Side-chain substitutions in a minibinder for Alosa fibroblast growth factor

The starting design is a 76-residue minibinder that lays two helices against a surface made mostly of loops on a fibroblast growth factor from Alosa.

Target sequence: MLIRLYCMNGGYHLRILEDGTVEGSRDENDIYSLLEVKAVSTGVVVIKGIEAGQYLSMGRDGRLVGSASATDECYLLENLEENHYNTYQSQKYISWYIGIKKNGKTKNGSRTHIGQKAIFFLPRKVD

Starting design: QSEREKLIERMEASFLESVDEAVEDFLEANGGKFSLDELKAIVESRFRKLFEKYLNEEETAELFRKGEEQIRKYGQ

Predicted starting complex, target first:
């Protein structure tokens, strides 16, 4: 399904660029924020930037980067939280979440936790 | 190594790195003043929900004990 992921923190949509940069965008027409979320098993997804052809990946250092292939660092636990937003945990680095800081840069996974607005995303269907 | 042991190992490794970040942030915000009790409370409030989702009470207590050991390294 083709979507954009709206981050509660700062009102960004998550985008993945061709060079592997991951960041927030407030451009409502940003083609790099068009994402495919595909289930690989129950509760586990991969997220692919359609235009960039890159999978969202979290490395051992907690940094988010686009990956040309769907490695084990691309597997994310998709949770629907009590506030009706989704969180995305790294399956490999399971204490760490996908997050966007208020300045639009990604938050390092090691600095994330469940109390932060930065880790809550609302899937928005693309019309 | 069992799948459960692998899960706990992954959770511990990422958790302890998050504890280090929490301690460094705390020291920066408090002028370098160390407080074990406050740091324990911060870490426990941040991670209890996550641990309860995947771990039993004994496993949760053990990870928080290891988190405390990590925090104590900064107070010496």
């Amino acid at each position: 399904m083709l979507i954009r992921l709206y981050c509660m923190n700062g009102g960004y949509h998550l985008r993945i660029l061709e060079d592997g940069t991951v960041e927030g965008s407030r451009d409502e027409n940003d083609i790099y924020s068009l994402l495919e979320v595909k289930a690989v098993s129950t509760g586990v997804v991969v997220i692919k930037g359609i235009e960039a052809g890159q999978y969202l990946s979290m490395g051992r250092d907690g940094r988010l980067v686009g990956s040309a292939s769907a490695t084990d660092e691309c597997y994310l636990l998709e949770n629907l939280e009590e506030n009706h937003y989704n969180t995305y945990q790294s399956q490999k680095y399971i204490s760490w979440y996908i997050g966007i800081k208020k300045n639009g840069k990604t938050k390092n996974g090691s600095r994330t936790h469940i109390g932060q607005k930065a880790i809550f995303f609302l899937p928005r269907k693309v019309d | 190594q069992s799948e459960r042991e692998k899960l706990i190992e992954r959770m511990e490794a990422s958790f302890l790195e998050s504890v280090d970040e929490a301690v460094e942030d705390f020291l920066e915000a408090n002028g370098g003043k160390f407080s074990l009790d406050e740091l324990k409370a911060i870490v426990e409030s941040r991670f209890r929900k996550l641990f309860e989702k995947y771990l039993n009470e004994e496993e949760t207590a053990e990870l928080f004990r290891k988190g405390e050991e990590q925090i104590r390294k900064y107070g010496q």

Along helix 1 of the binder, Leu7 and Met11 rest on the target's Ile94, while Arg10 reaches its Gln91 and Lys92. Ser14 and Ser18 make hydrogen bonds around the target's Ser95, Trp96 and Ser110, Glu17 lies against the last two, and Glu21 and Asp25 form salt bridges with its Arg111. From helix 2, Arg46, Lys49, Leu50 and Lys53 meet the target's His113, Glu81, Ser95 and Asn79, respectively, and Tyr54 touches its Gln89 and Ile94.

Structures and outcomes alike are computed, with no assay behind them. Each variant is made from, and compared with, the best design so far, called the template.

1. The F15L/E17A mutant is predicted to bind less avidly than the template. The binder's Phe15 only grazes target Ser95, whereas its Glu17 lies against target Trp96 and Ser110. Alanine may leave that surface uncovered, but the variant cannot be placed reliably, and the two effects cannot be separated.

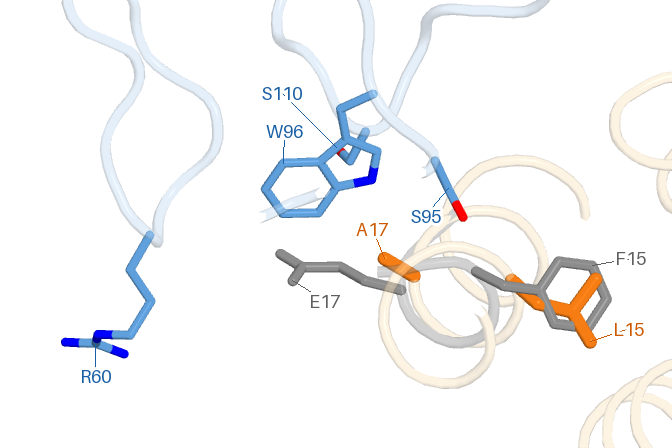
F15L and E17A laid onto the template's pose, with old side chains gray, new ones orange, and target Arg60, Ser95, Trp96 and Ser110 blue. In every panel, a dashed line is a polar contact in that particular model; the text goes by what most predictions agree on, which may be fewer bonds.

2. After R46M and K53R, the predicted affinity is far lower. In the template, Arg46 leans on target His113 and Lys53 hydrogen-bonds to target Asn79. Methionine lacks arginine's flat, charged guanidinium group, and arginine is bulkier than lysine. Either difference could matter, as no dependable pose emerges.

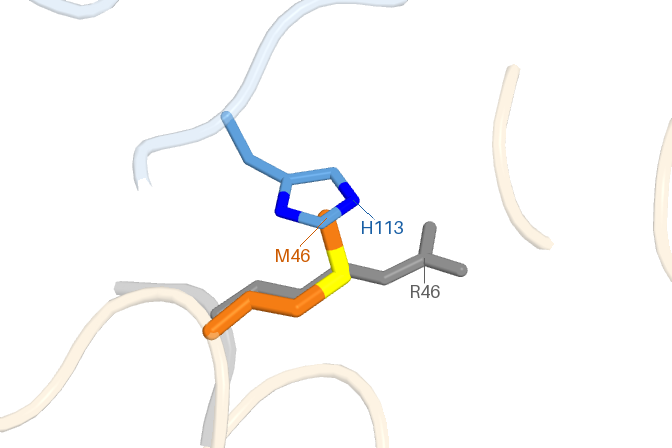
R46M overlaid on the template's pose beside target His113.

3. The R10E/S18D variant is expected to bind more loosely than the template. The binder's Arg10 hydrogen-bonds to the backbone of target Gln91, and its Ser18 to target Trp96 and the Ser110 backbone. The new contacts are uncertain, but reversing one charge and introducing another at a close polar contact could disturb both sites.

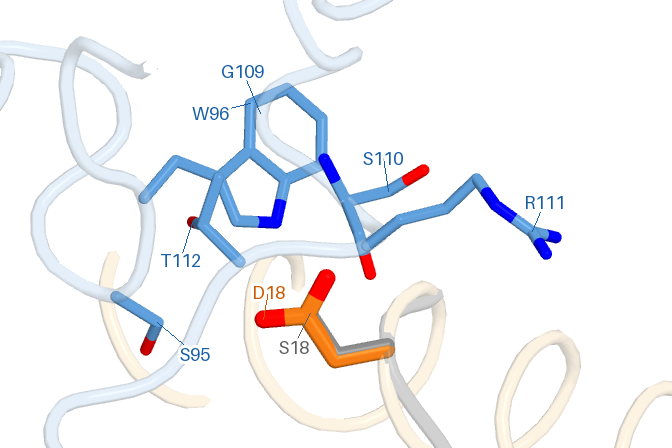
S18D on the template's pose, among target Ser95, Trp96, Ser110 and Arg111.

4. The S45T mutant is computed to bind less avidly. Ser45, on binder helix 2, has no lasting contact with the target, and the variant has no reliable pose, so contacts do not explain the loss. Threonine's branched side chain may suit the helix less well.

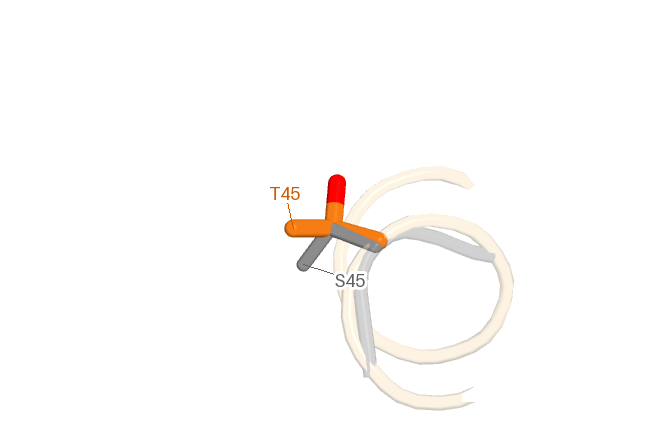
S45T on the template's pose, with no target residue near enough to draw.

5. After E17I and E21Y, the predicted affinity is higher. Ile17 keeps the contact with target Trp96 but not Ser110, while Tyr21 lies against target Ser110 and Arg111 without the former salt bridge. Helix 2 gains packing through Phe47, Leo50 and Phe51, as helix 1 loses some contacts with target Ile94 and Ser95. A nonpolar side chain plausibly suits the tryptophan ring better than glutamate, although neither substitution is tested alone. Both enter the template.

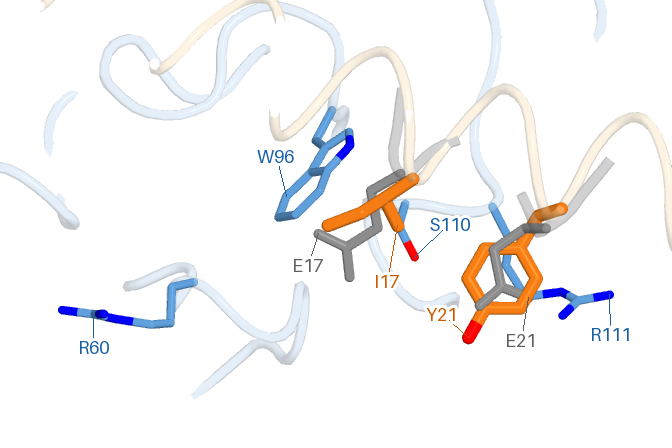
E17I and E21Y with target Arg60, Trp96, Ser110 and Arg111.

6. With F15V and E24K, binding is modelled as tighter. Where Phe15 grazed target Ser95, Val15 hydrogen-bonds to it through the binder's backbone. Glu24 only brushed target Arg111, and Lys24 has no steady partner. The binder's Arg10 and Ser14 gain hydrogen bonds to target Gln91 and Ser95, respectively, while the recently acquired helix 2 packing disappears. The smaller valine may let helix 1 settle closer, though Lys24 could also contribute. Both are carried forward.

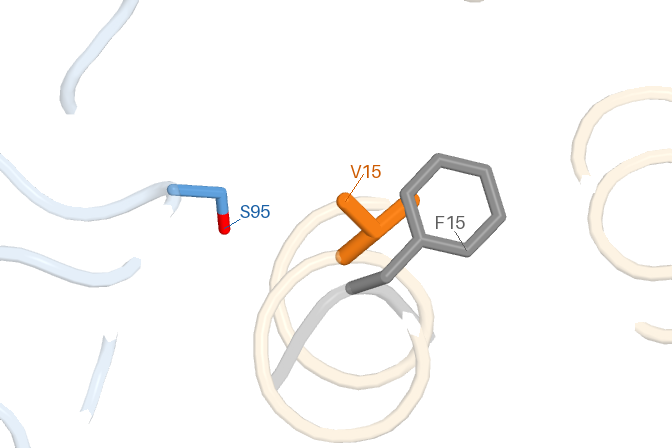
F15V beside target Ser95.

7. The D25K mutant is predicted to bind far less avidly than the template. The binder's Asp25 forms a salt bridge with target Arg111, and with lysine there the complex has no convincing arrangement. The likely explanation is that attraction between opposite charges has become repulsion.

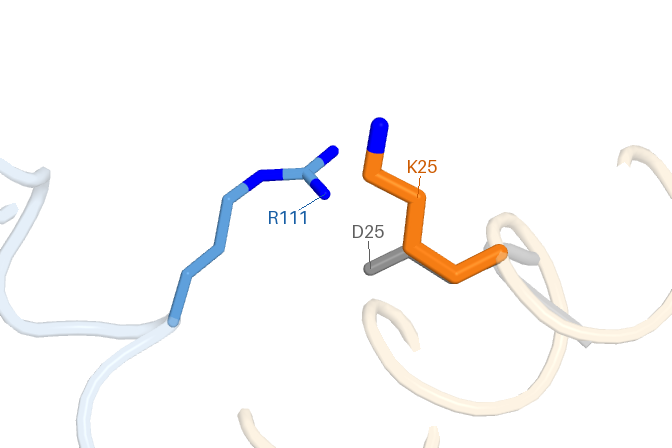
D25K laid onto the template's pose near target Arg111.

8. After Y21E and S35D, the computed affinity is higher. Binder position 21 trades tyrosine's packing against target Ser110 and Arg111 for a restored salt bridge with Arg111. Position 35, in a binder loop, has no steady contact before or after. The salt bridge is the more evident explanation, but a longer-range effect of Asp35 cannot be excluded. The template takes both substitutions.

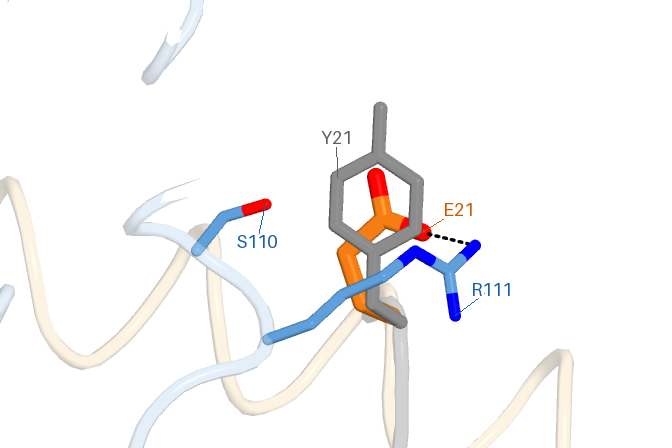
Y21E with target Ser110 and Arg111.

9. The M11I/K53S variant is expected to bind far more loosely, and its pose is unresolved. In the template, Met11 rests on target Ile94 and Lys53 hydrogen-bonds to target Asn79. Isoleucine branches close to the backbone and may fit poorly, while serine is probably too short to replace lysine.

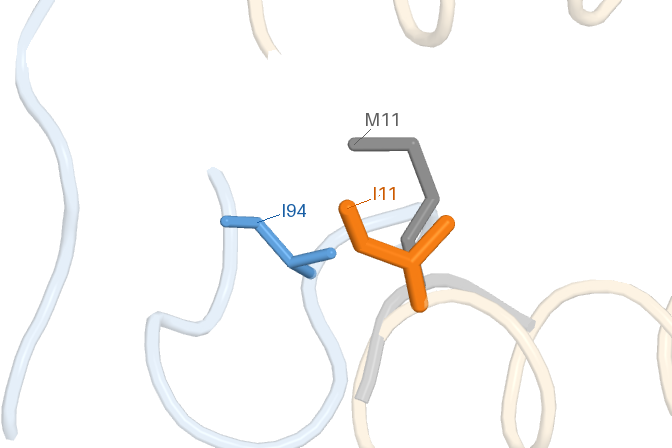
M11I beside target Ile94.

10. The I17E/R46N mutant is predicted to bind far less avidly. It returns a charge to the binder position that covers target Trp96 and shortens the side chain that reaches target His113. Both changes could remove useful packing, but without a trustworthy pose this remains conjecture.

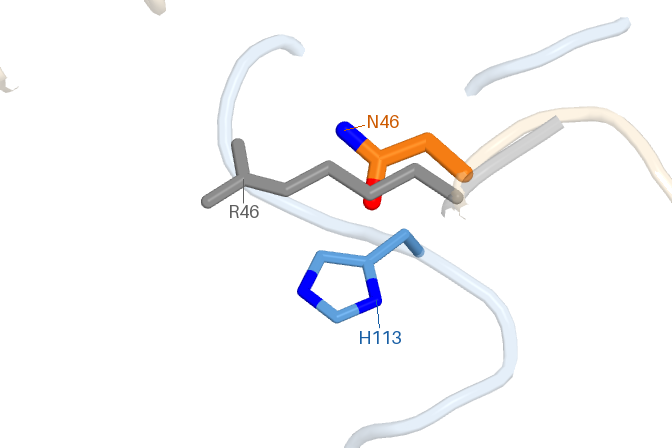
R46N overlaid on the template's pose near target His113.

11. After R46Q alone, the predicted affinity is far lower. Gln46 touches target Gly115 instead of His113, and the binder shifts. Its Arg10 leaves target Gln91 and Lys92 for Tyr93 and Trp96, its Ile17 meets target Arg111, and its Met11 loses target Ile94. These distant changes suggest that Arg46 helps to hold the whole binder in register.

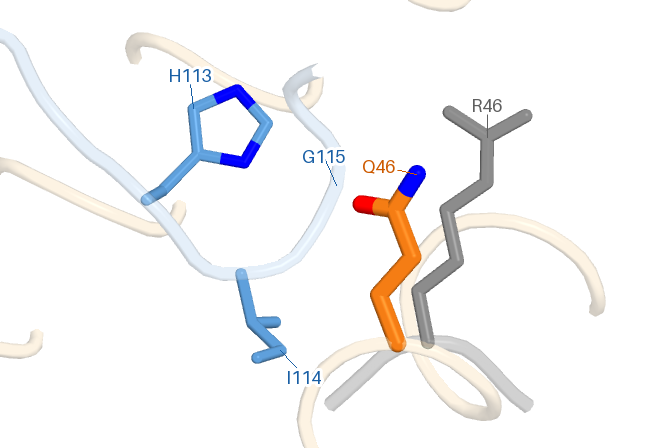
R46Q, with the template laid onto the new pose, beside target His113, Ile114 and Gly115.

12. With M11L, binding is modelled as tighter than the template's. Leu11 rests on target Ile94 just as methionine did, so the contacts alone do not explain the gain. Leucine is less flexible than methionine and favors helices more than the isoleucine of variant 9, so it may provide the same packing at lower cost. The substitution is retained.

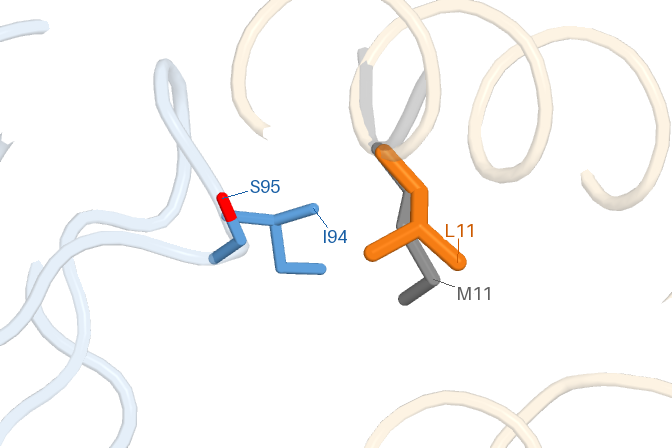
M11L with target Ile94 and Ser95.

13. The D25E/L50V mutant is computed to bind less avidly. Glu25 preserves the salt bridge with target Arg111, and the binder's Glu21 gains a contact with target Ser110. Val50, however, gives up leucine's packing against target Ser95 and only skims Gln89 and Tyr97. The shorter valine is the likelier cause, although it is not tested separately.

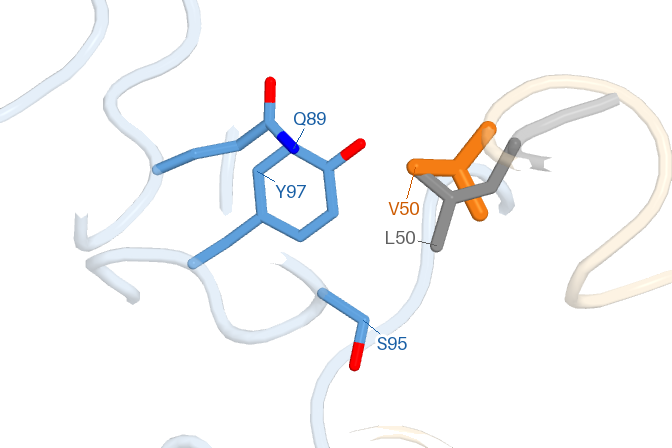
L50V with target Gln89, Ser95 and Tyr97.

14. After R46D, the expected affinity is far lower, and the binder cannot be positioned with confidence. Aspartate probably cannot reproduce arginine's contact with target His113. Since neutral glutamine also fares badly, the loss of arginine seems to matter beyond the arrival of a negative charge.

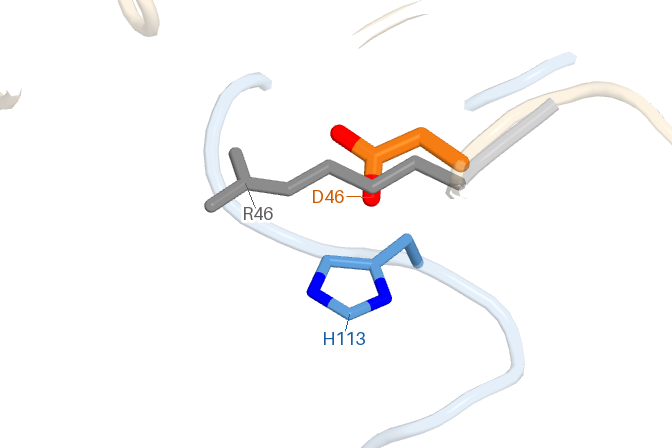
R46D on the template's pose beside target His113.

15. The E21K/R46Y variant is predicted to bind far more loosely. Lysine puts a positive charge where the binder's Glu21 paired with target Arg111, and tyrosine replaces the arginine lying on target His113. No reliable pose results, and repulsion and a poorly fitting ring are both plausible causes.

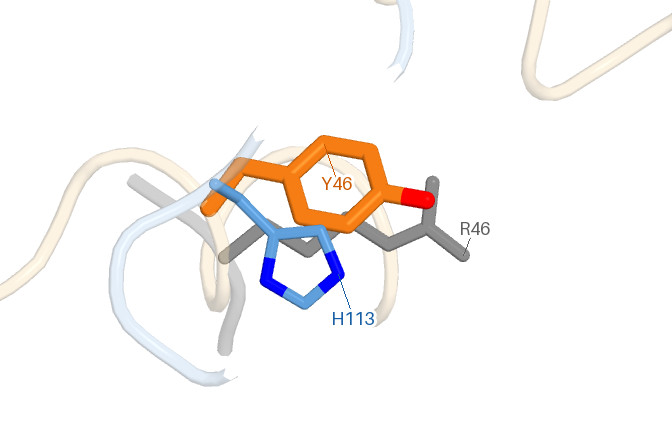
R46Y laid onto the template's pose near target His113.

16. The R46E/L50Y mutant is expected to bind far less avidly. The template's Arg46 and Leu50 lie against target His113 and Ser95, respectively, and the contacts of their replacements are undetermined. Losing arginine could account for the result, so little can be concluded about the larger side chain at position 50.

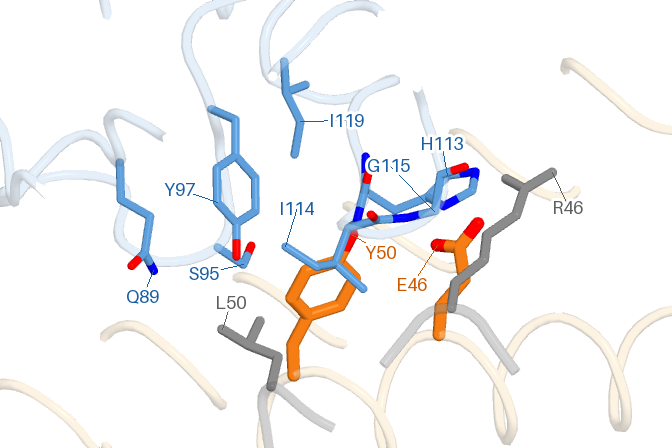
R46E and L50Y on the template's pose, near target Gln89, Ser95, Tyr97 and His113.

The best design overall is variant 12, which carries M11L, F15V, E17I, E24K and S35D, with position 21 back at its original glutamate. Its interface is modelled with confidence, and it is predicted to bind far better than the starting design.

Final design: QSEREKLIERLEASVLISVDEAVKDFLEANGGKFDLDELKAIVESRFRKLFEKYLNEEETAELFRKGEEQIRKYGQ

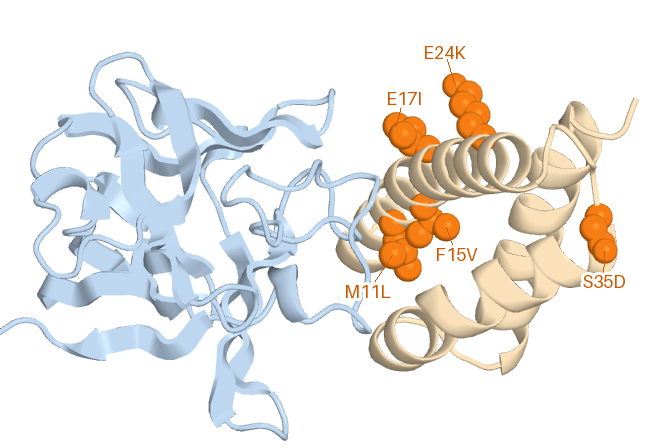
The whole final complex, with the target pale blue, the binder pale orange and side chains that differ from the start as orange spheres.

The predictions favor a binder whose first helix offers nonpolar, small polar and acidic side chains to distinct patches. Leucines at 7 and 11 cover target Ile94, and isoleucine at 17 covers target Trp96. Serines at 14 and 18, with the backbone of a compact Val15, supply hydrogen bonds around target Ser95, Trp96 and Ser110, while Arg10 holds the backbone of target Gln91. Acidic residues at 21 and 25 pair with target Arg111.

On the second helix, the predictions favor arginine at 46 against target His113, with Leu50, Lys53 and Tyr54 meeting target Ser95, Asn79 and Ile94, respectively. The binder's Leu7, Ser14 and Tyr54 are never varied, so their roles rest on modelled contacts alone. The clearest things to avoid are replacing Arg46 and putting a positive charge at 25, followed by threonine at 45. Paired substitutions argue more tentatively against lysine at 21, acidic residues at 10 or 18, isoleucine at 11, and shorter side chains at 50 or 53.